Interface edits in a minibinder against a NIPSNAP domain protein

The target was a NIPSNAP domain-containing protein from Alphaproteobacteria, or possibly one domain of it, with the sequence: MPHYQTELYSAKPAWLALSRQGRQQFFTAIGSAMPALSALGVELITFGKVDQSKLHAASQTFFAVWRCPDATALEALVSGIAQSGWHEYFDTINAGGKGTDFAGHLTQLGEAA

The site was a mostly helical surface of alanines and leucines bordered by polar and acidic residues. The starting minibinder, 71 residues long, had the sequence: NEEEVEKAKERYISFAEIILSAVEKRGGGGDEELIQEVRELIEELREAEDEEEIQSLFMEIVMALIKLARQ

Co-folded model of the target and the binder:
């Protein structure tokens, strides 16, 4: 069963102060690193701006959704993002773990303590 | 500029070590020669000071890591 990682994030003052060239250099570094993550089976499913008009919408500005084949890949993704300098520039909330099916999730919810 | 180059280098090194660790956890050391090549390239990267050399070494490391991950 795949693992999934959801990120919610907003720009920090350090990102807002970074020059266009500095932002571009950071994006180039991310692009250079992505093939190694992809070789582990990490897949970026999608990303975008949070729709703030929805009921119980997150206060963060952006979201991303990733799929990983196993716990090792998920750990590499989360740790790789942390070591990229991402958290200097973006306040981030992570929600990730092993996926399940509908019946399995109802069991998880029914057993919540 | 020199501080920014050094910061990028440290990030590349940390990333490479994370991916290498993930590869080793999955199948561990099957291709000892390629693992040693990656480790040697990381050490070369630590010593590099030129931005162009840093980028070239990182791309070599990424290519080697892809080979390892496919095994």
């Amino acid at each position: 069963m795949p693992h999934y990682q959801t990120e919610l994030y907003s720009a920090k003052p350090a990102w807002l102060a970074l020059s266009r060239q500095g932002r571009q250099q950071f994006f180039t570094a991310i692009g250079s690193a992505m093939p190694a993550l992809s070789a582990l089976g990490v897949e970026l499913i999608t990303f975008g701006k949070v729709d703030q008009s929805k009921l119980h919408a997150a206060s963060q500005t952006f979201f991303a959704v990733w799929r990983c084949p196993d716990a090792t890949a998920l750990e590499a993704l989360v740790s790789g993002i942390a070591q990229s300098g991402w958290h200097e520039y973006f306040d981030t909330i992570n929600a990730g773990g092993k996926g399940t099916d509908f019946a399995g999730h109802l069991t998880q919810l029914g057993e919540a303590a | 500029n020199e501080e920014e180059v050094e910061k990028a280098k440290e990030r590349y090194i940390s990333f490479a070590e994370i991916i290498l660790s993930a590869v080793e956890k999955r199948g561990g050391g099957g291709d000892e020669e390629l693992i040693q090549e990656v480790r040697e390239l990381i050490e070369e990267l630590r010593e590099a000071e030129d931005e162009e050399e840093i980028q070239s070494l990182f791309m070599e490391i990424v290519m080697a890591l892809i080979k390892l991950a496919r095994q």

All structures and effects on binding came from computed models of the complex and were not measured.

Binder helix 1 laid Phe15, Ile18 and Ile19 on the nonpolar centre, flanked by salt bridges from Lys7 and Arg11 to target Glu88 and from Arg26 to target Asp70. Helix 3 ran along target Ser32 to Ala39. Each design was made from and compared with the best so far, called the parent. Residues are the binder's unless assigned to the target.

Binding under Glu17→Lys and Ile66→Val was predicted to improve. Position 17 had no steady target contact before or after. The smaller Val66 still rested on target Pro35 and Ala39, while Phe15 gained target Gly80 and Val62 gained target Pro35, suggesting a closer fit. Both edits were carried forward.

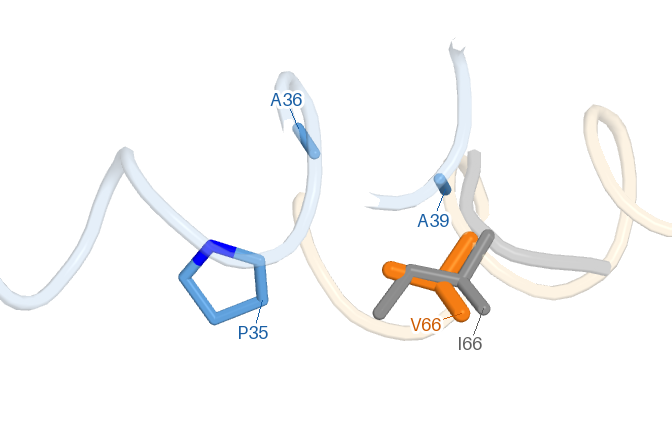
Ile66→Val beside target Pro35, Ala36 and Ala39, with the old side chain gray, the new one orange and target residues blue. These views use one predicted model apiece and draw its polar contacts as dashes; the discussion ignores those that don't recur across predictions.

Ile18→His and Ala69→Tyr, placed in the parent, shifted predicted binding very unfavorably. Ile18 had covered target Ala76, Ser79, Gly80 and Gln83, and Ala69 had met target Ala39. The variant could not be positioned reliably, so crowding by the new rings was only a possible cause.

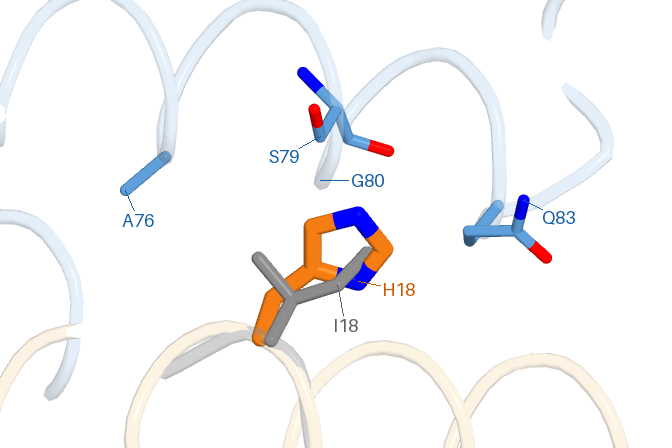
Ile18→His, overlaid on the parent's pose, with target Ala76, Ser79, Gly80 and Gln83.

Under Glu51→Ala, Phe58→Arg and Val66→Leu, the modelled interface became much weaker. Phe58 had lain against target Ser32 and Ala33, whereas the charged Arg58 only grazed the serine. Leu66 lost target Pro35, position 51 stayed off the interface, and hydrogen bonds from Arg11 and Gln55 disappeared.

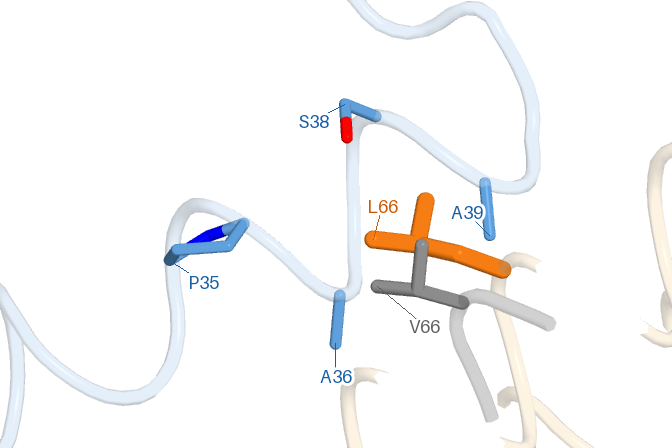
Val66→Leu with target Pro35, Ala36, Ser38 and Ala39.

The next design combined Arg11→Asn, Arg26→Met and Phe58→Leu, and was predicted to bind far more weakly than the parent. No dependable pose emerged. The edits removed both arginine charges that had paired with target Glu88 and Asp70, along with the ring on target Ser32 and Ala33.

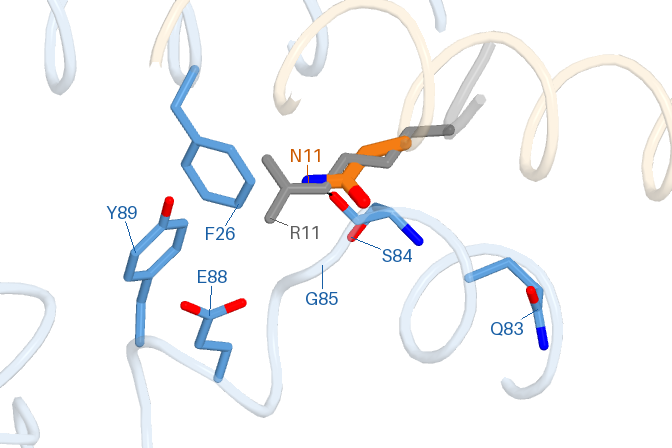
Arg11→Asn with target Ser84, Gly85, Glu88 and Tyr89.

The binder with Arg11→His and Phe58→Ile fell far short of the parent in predicted binding. The shorter, mostly neutral His11 stayed against target Ser84 and Gly85 but lost the salt bridge and backbone hydrogen bond. Ile58 scarcely reached target Ser32, which also lost contact with binder Gln55 and Met59.

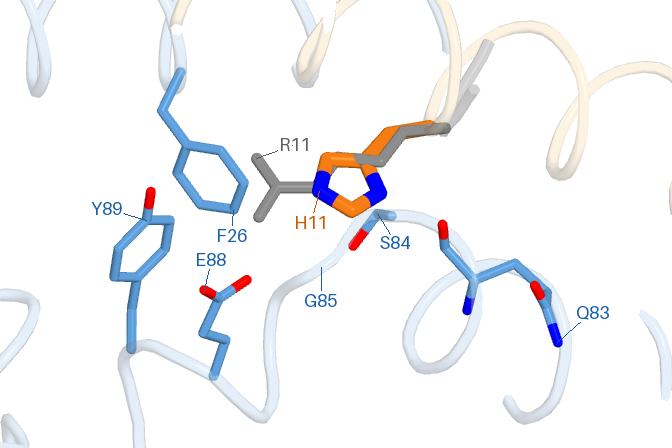
Arg11→His with target Ser84, Gly85, Glu88 and Tyr89.

For the Ile19→Val, Glu51→Asp and Phe58→Asp variant, computed binding deteriorated sharply. Val19 kept target Ala36 and Leu40 but lost target Leu37, and neither aspartate made a steady contact. Tyr12, Phe15 and Gln55 also lost contacts, consistent with a loosening across both helices.

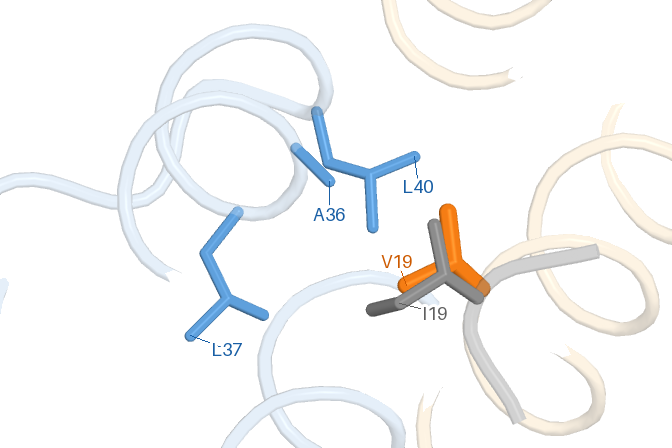
Ile19→Val with target Ala36, Leu37 and Leu40.

Binding under Tyr12→Gln and Phe15→Tyr was predicted to be impaired. Tyr15 added a hydrogen bond to the backbone of target Ala33 but left target Gly80. Gln12 gave up target Ala29, and Gln55 and Met59 lost target Ser32. The new bond apparently did not repay these losses.

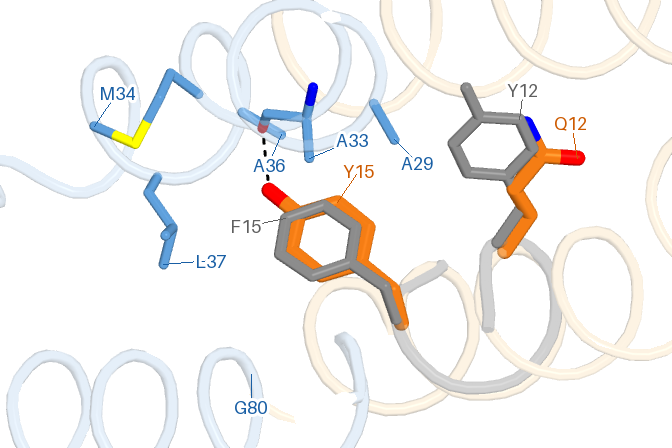
Phe15→Tyr and Tyr12→Gln with target Ala29, Ala33, Ala36, Leu37 and Gly80.

Introducing Glu4→Leu, Ile19→Phe and Gln55→Leu into the parent greatly reduced expected binding. Leu4 merely brushed target Gln25, and Leu55 exchanged the hydrogen bond to target Ser32 for packing on target Thr28. Phe19 met the same residues as isoleucine, so the contacts did not reveal whether its bulk carried a cost.

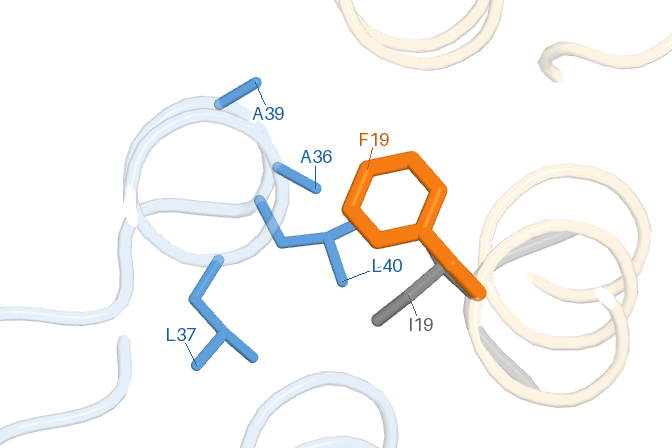
Ile19→Phe with target Ala36, Leu37, Ala39 and Leu40.

Under Ile18→Asn and Ile19→Tyr, the predicted interface became far weaker, and the binder's placement was uncertain. The isoleucines had covered a largely nonpolar surface including target Leu37, Leu40 and Ala76, where buried polar groups would probably find few partners.

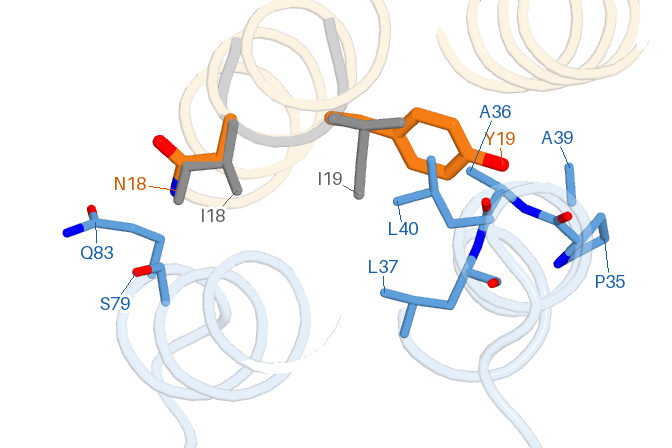
Ile19→Tyr and Ile18→Asn, overlaid on the parent's pose, with target Ala36, Leu37, Leu40, Ser79 and Gln83.

A design carrying Ser14→Gly and Glu51→Met was predicted to bind more strongly than the parent. Gly14 gave up most of serine's contact with target Gln83, while Met51 packed against target Gln25 where glutamate had made no steady contact. Arg11 also gained a hydrogen bond to target Tyr89. Extra room or extra packing could have helped, and both edits were kept.

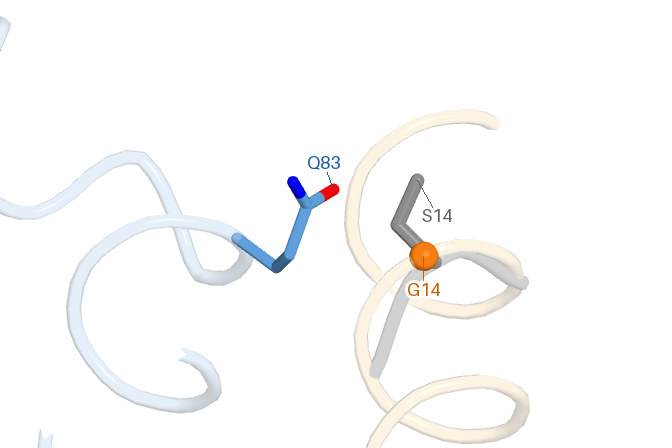
Ser14→Gly with target Gln83.

The binder with Arg26→Gln and Met59→Glu roughly matched the parent in predicted binding and was not adopted. Gln26 kept the hydrogen bond to the backbone of target Leu40, added packing on target Thr72, and replaced the salt bridge to target Asp70 with a hydrogen bond. Glu59 retained little of methionine's contact with target Ser32.

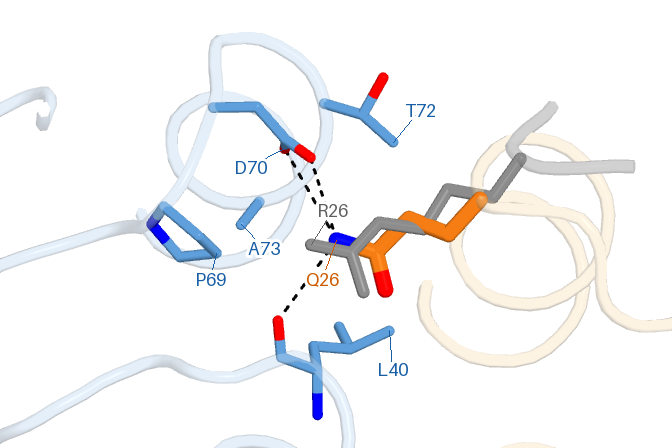
Arg26→Gln with target Leu40, Asp70 and Thr72.

For the Arg11→Phe and Arg26→Ile variant, modelled binding deteriorated greatly. Phe11 only skimmed target Gln83 and Ser84, and Ile26 rested on target Thr72. Neither nonpolar side chain could reproduce the arginines' salt bridges or hydrogen bonds.

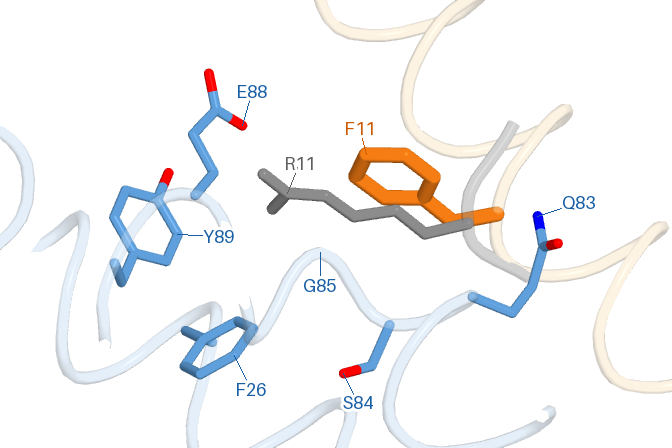
Arg11→Phe with target Gln83, Ser84, Glu88 and Tyr89.

Binding under Arg11→Lys and Arg26→Leu was predicted to be severely impaired. Lys11 retained only target Ser84, Leu26 met only target Thr72, and Lys7 lost its salt bridge to target Glu88. Positive charge alone thus appeared insufficient to hold the contacts made by arginine's longer, forked side chain at position 11.

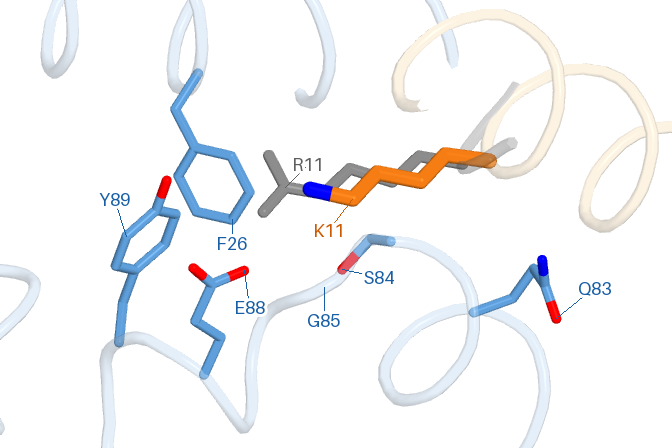
Arg11→Lys with target Ser84, Gly85, Glu88 and Tyr89.

Phe58→Leu and Ala69→Glu, placed in the parent, lowered computed binding steeply. Leu58 kept target Ser32 but lost target Ala33. Glu69 still touched target Ala39, setting a charge beside a methyl group. Either change could have been costly.

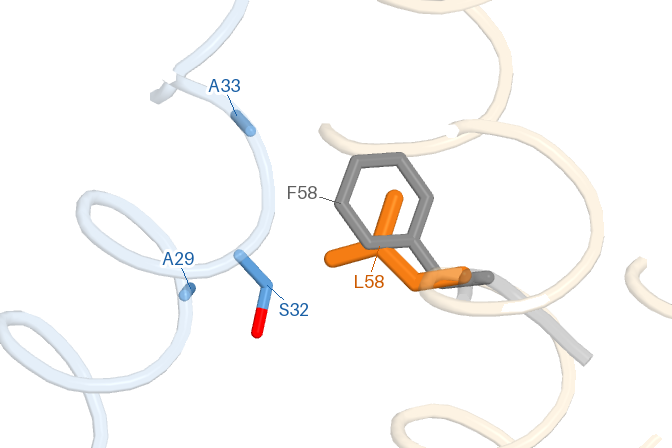
Phe58→Leu with target Ala29, Ser32 and Ala33.

Under Gly14→Leu and Arg26→Tyr, the interface was predicted to become much weaker. There was no trustworthy pose to show why. Leucine may have crowded target Gln83, and tyrosine could not supply the charge that had paired with target Asp70.

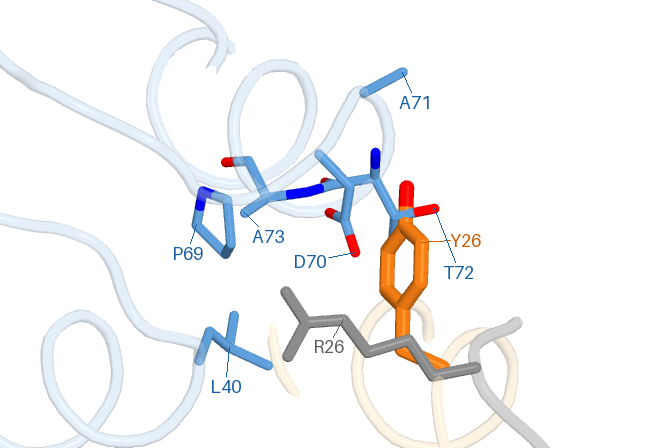
Arg26→Tyr, overlaid on the parent's pose, with target Leu40, Asp70 and Thr72.

Gly14→Gln and Lys25→Leu were evaluated together, and this binder was expected to bind far more weakly than the parent. Gln14 packed against target Gln83, but Arg11 lost its hydrogen bond to target Tyr89. Position 25 barely reached target Thr72 in either form, making bulk at position 14 a plausible cause.

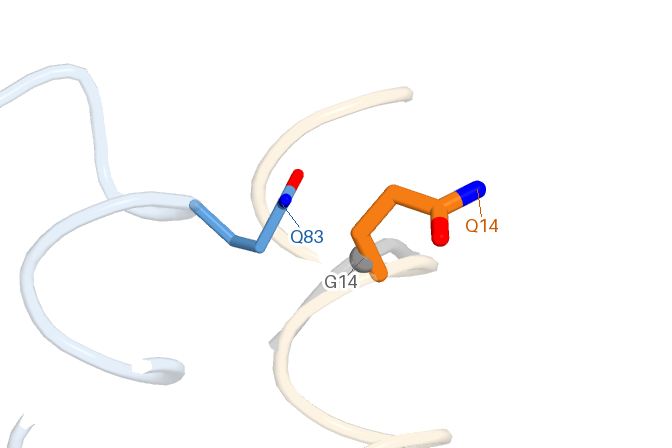
Gly14→Gln with target Gln83.

The binder with Ala16→Ser, Ile18→Val and Met59→Glu was predicted to outbind the parent, and all three edits were carried forward. Position 16 remained off the interface, Val18 kept target Ala76 and Ser79 but released target Gln83, and Glu59 largely withdrew from target Ser32. These contacts did not explain the gain.

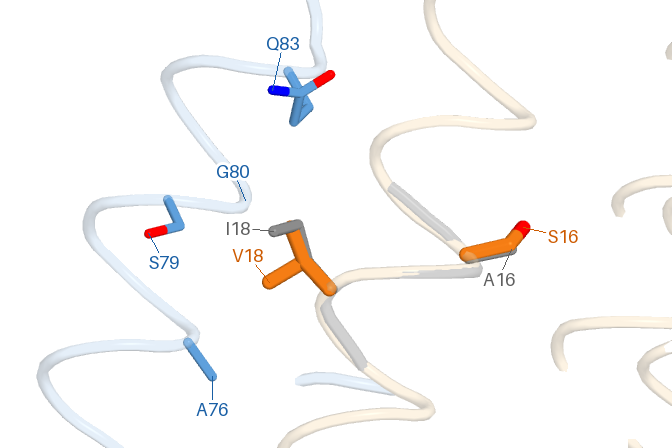
Ile18→Val and Ala16→Ser with target Ala76, Ser79, Gly80 and Gln83.

For the Val23→Ile and Arg26→Gln variant, predicted binding was essentially unchanged, and the parent was retained. Ile23, like valine, only grazed target Leu40. Gln26 traded arginine's contacts with target Leu40 and Asp70 for packing on target Thr72, at no evident net cost.

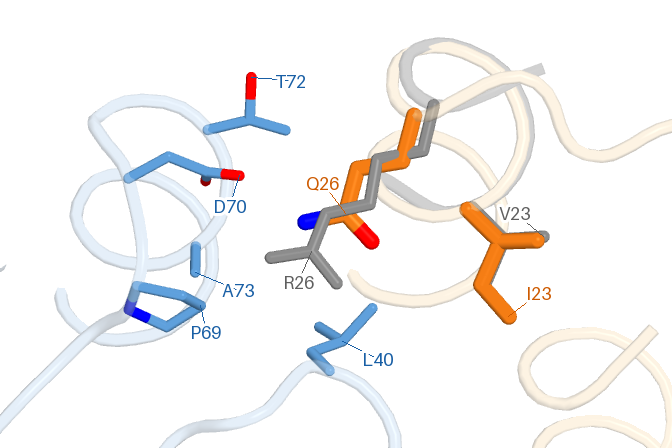
Arg26→Gln and Val23→Ile with target Leu40, Asp70 and Thr72.

Binding under Ala8→Thr and Arg26→Gln was predicted to be roughly preserved, and neither edit was kept. Thr8 gained a marginal contact with target Gln25. Gln26 lost target Leu40 but hydrogen-bonded to target Asp70 and lay against target Thr72, which may have compensated.

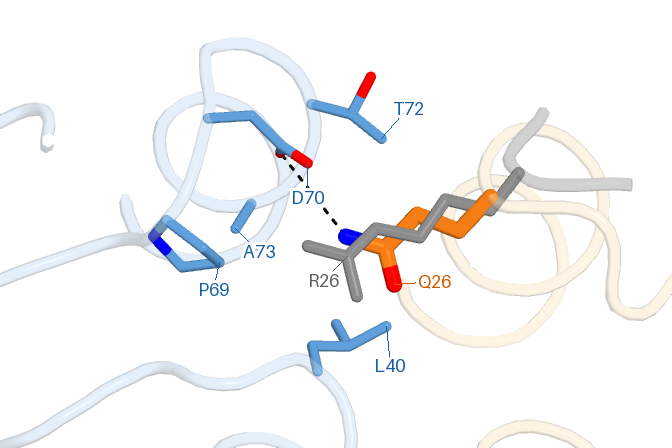
Arg26→Gln with target Leu40, Pro69, Asp70 and Thr72.

The best design overall carried Ser14→Gly, Ala16→Ser, Glu17→Lys, Ile18→Val, Glu51→Met, Met59→Glu and Ile66→Val. Its interface was modelled with confidence, and its predicted binding was far better than that of the starting design. Its sequence was: NEEEVEKAKERYIGFSKVILSAVEKRGGGGDEELIQEVRELIEELREAEDMEEIQSLFEEIVMALVKLARQ

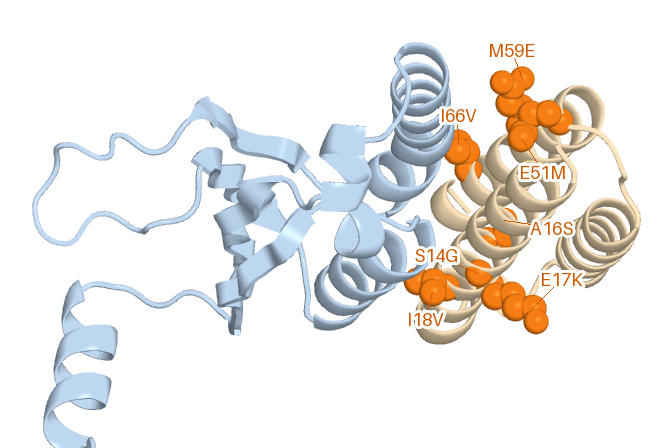
The final complex, with the target pale blue, the binder pale orange and side chains that differ from the start as orange spheres.

Because edits always came in groups, preferences at single positions remained inferences. At the centre of the site, the predictions favored nonpolar side chains: Phe15 and Ile19 over target Ala33 to Leu40, Val18 on target Ala76 and Ser79, and Phe58 on target Ser32 and Ala33. Every design that replaced Phe58 fared far worse, suggesting that these small target residues suit a broad, flat ring. Compact residues were favored at the margins, with Gly14 near target Gln83 and Val66 and Ala69 on target Ala39.

Among polar contacts, the predictions favored Arg11 reaching target Glu88 and Tyr89, supported by Lys7, and Gln55 bonding to target Ser32. Position 26, near target Asp70, accepted either arginine or glutamine. The predictions weighed against designs that replaced Arg11, made position 26 hydrophobic, put bulk at position 14, changed Ile19, or introduced polar or charged groups at positions 15, 18, 58 or 69.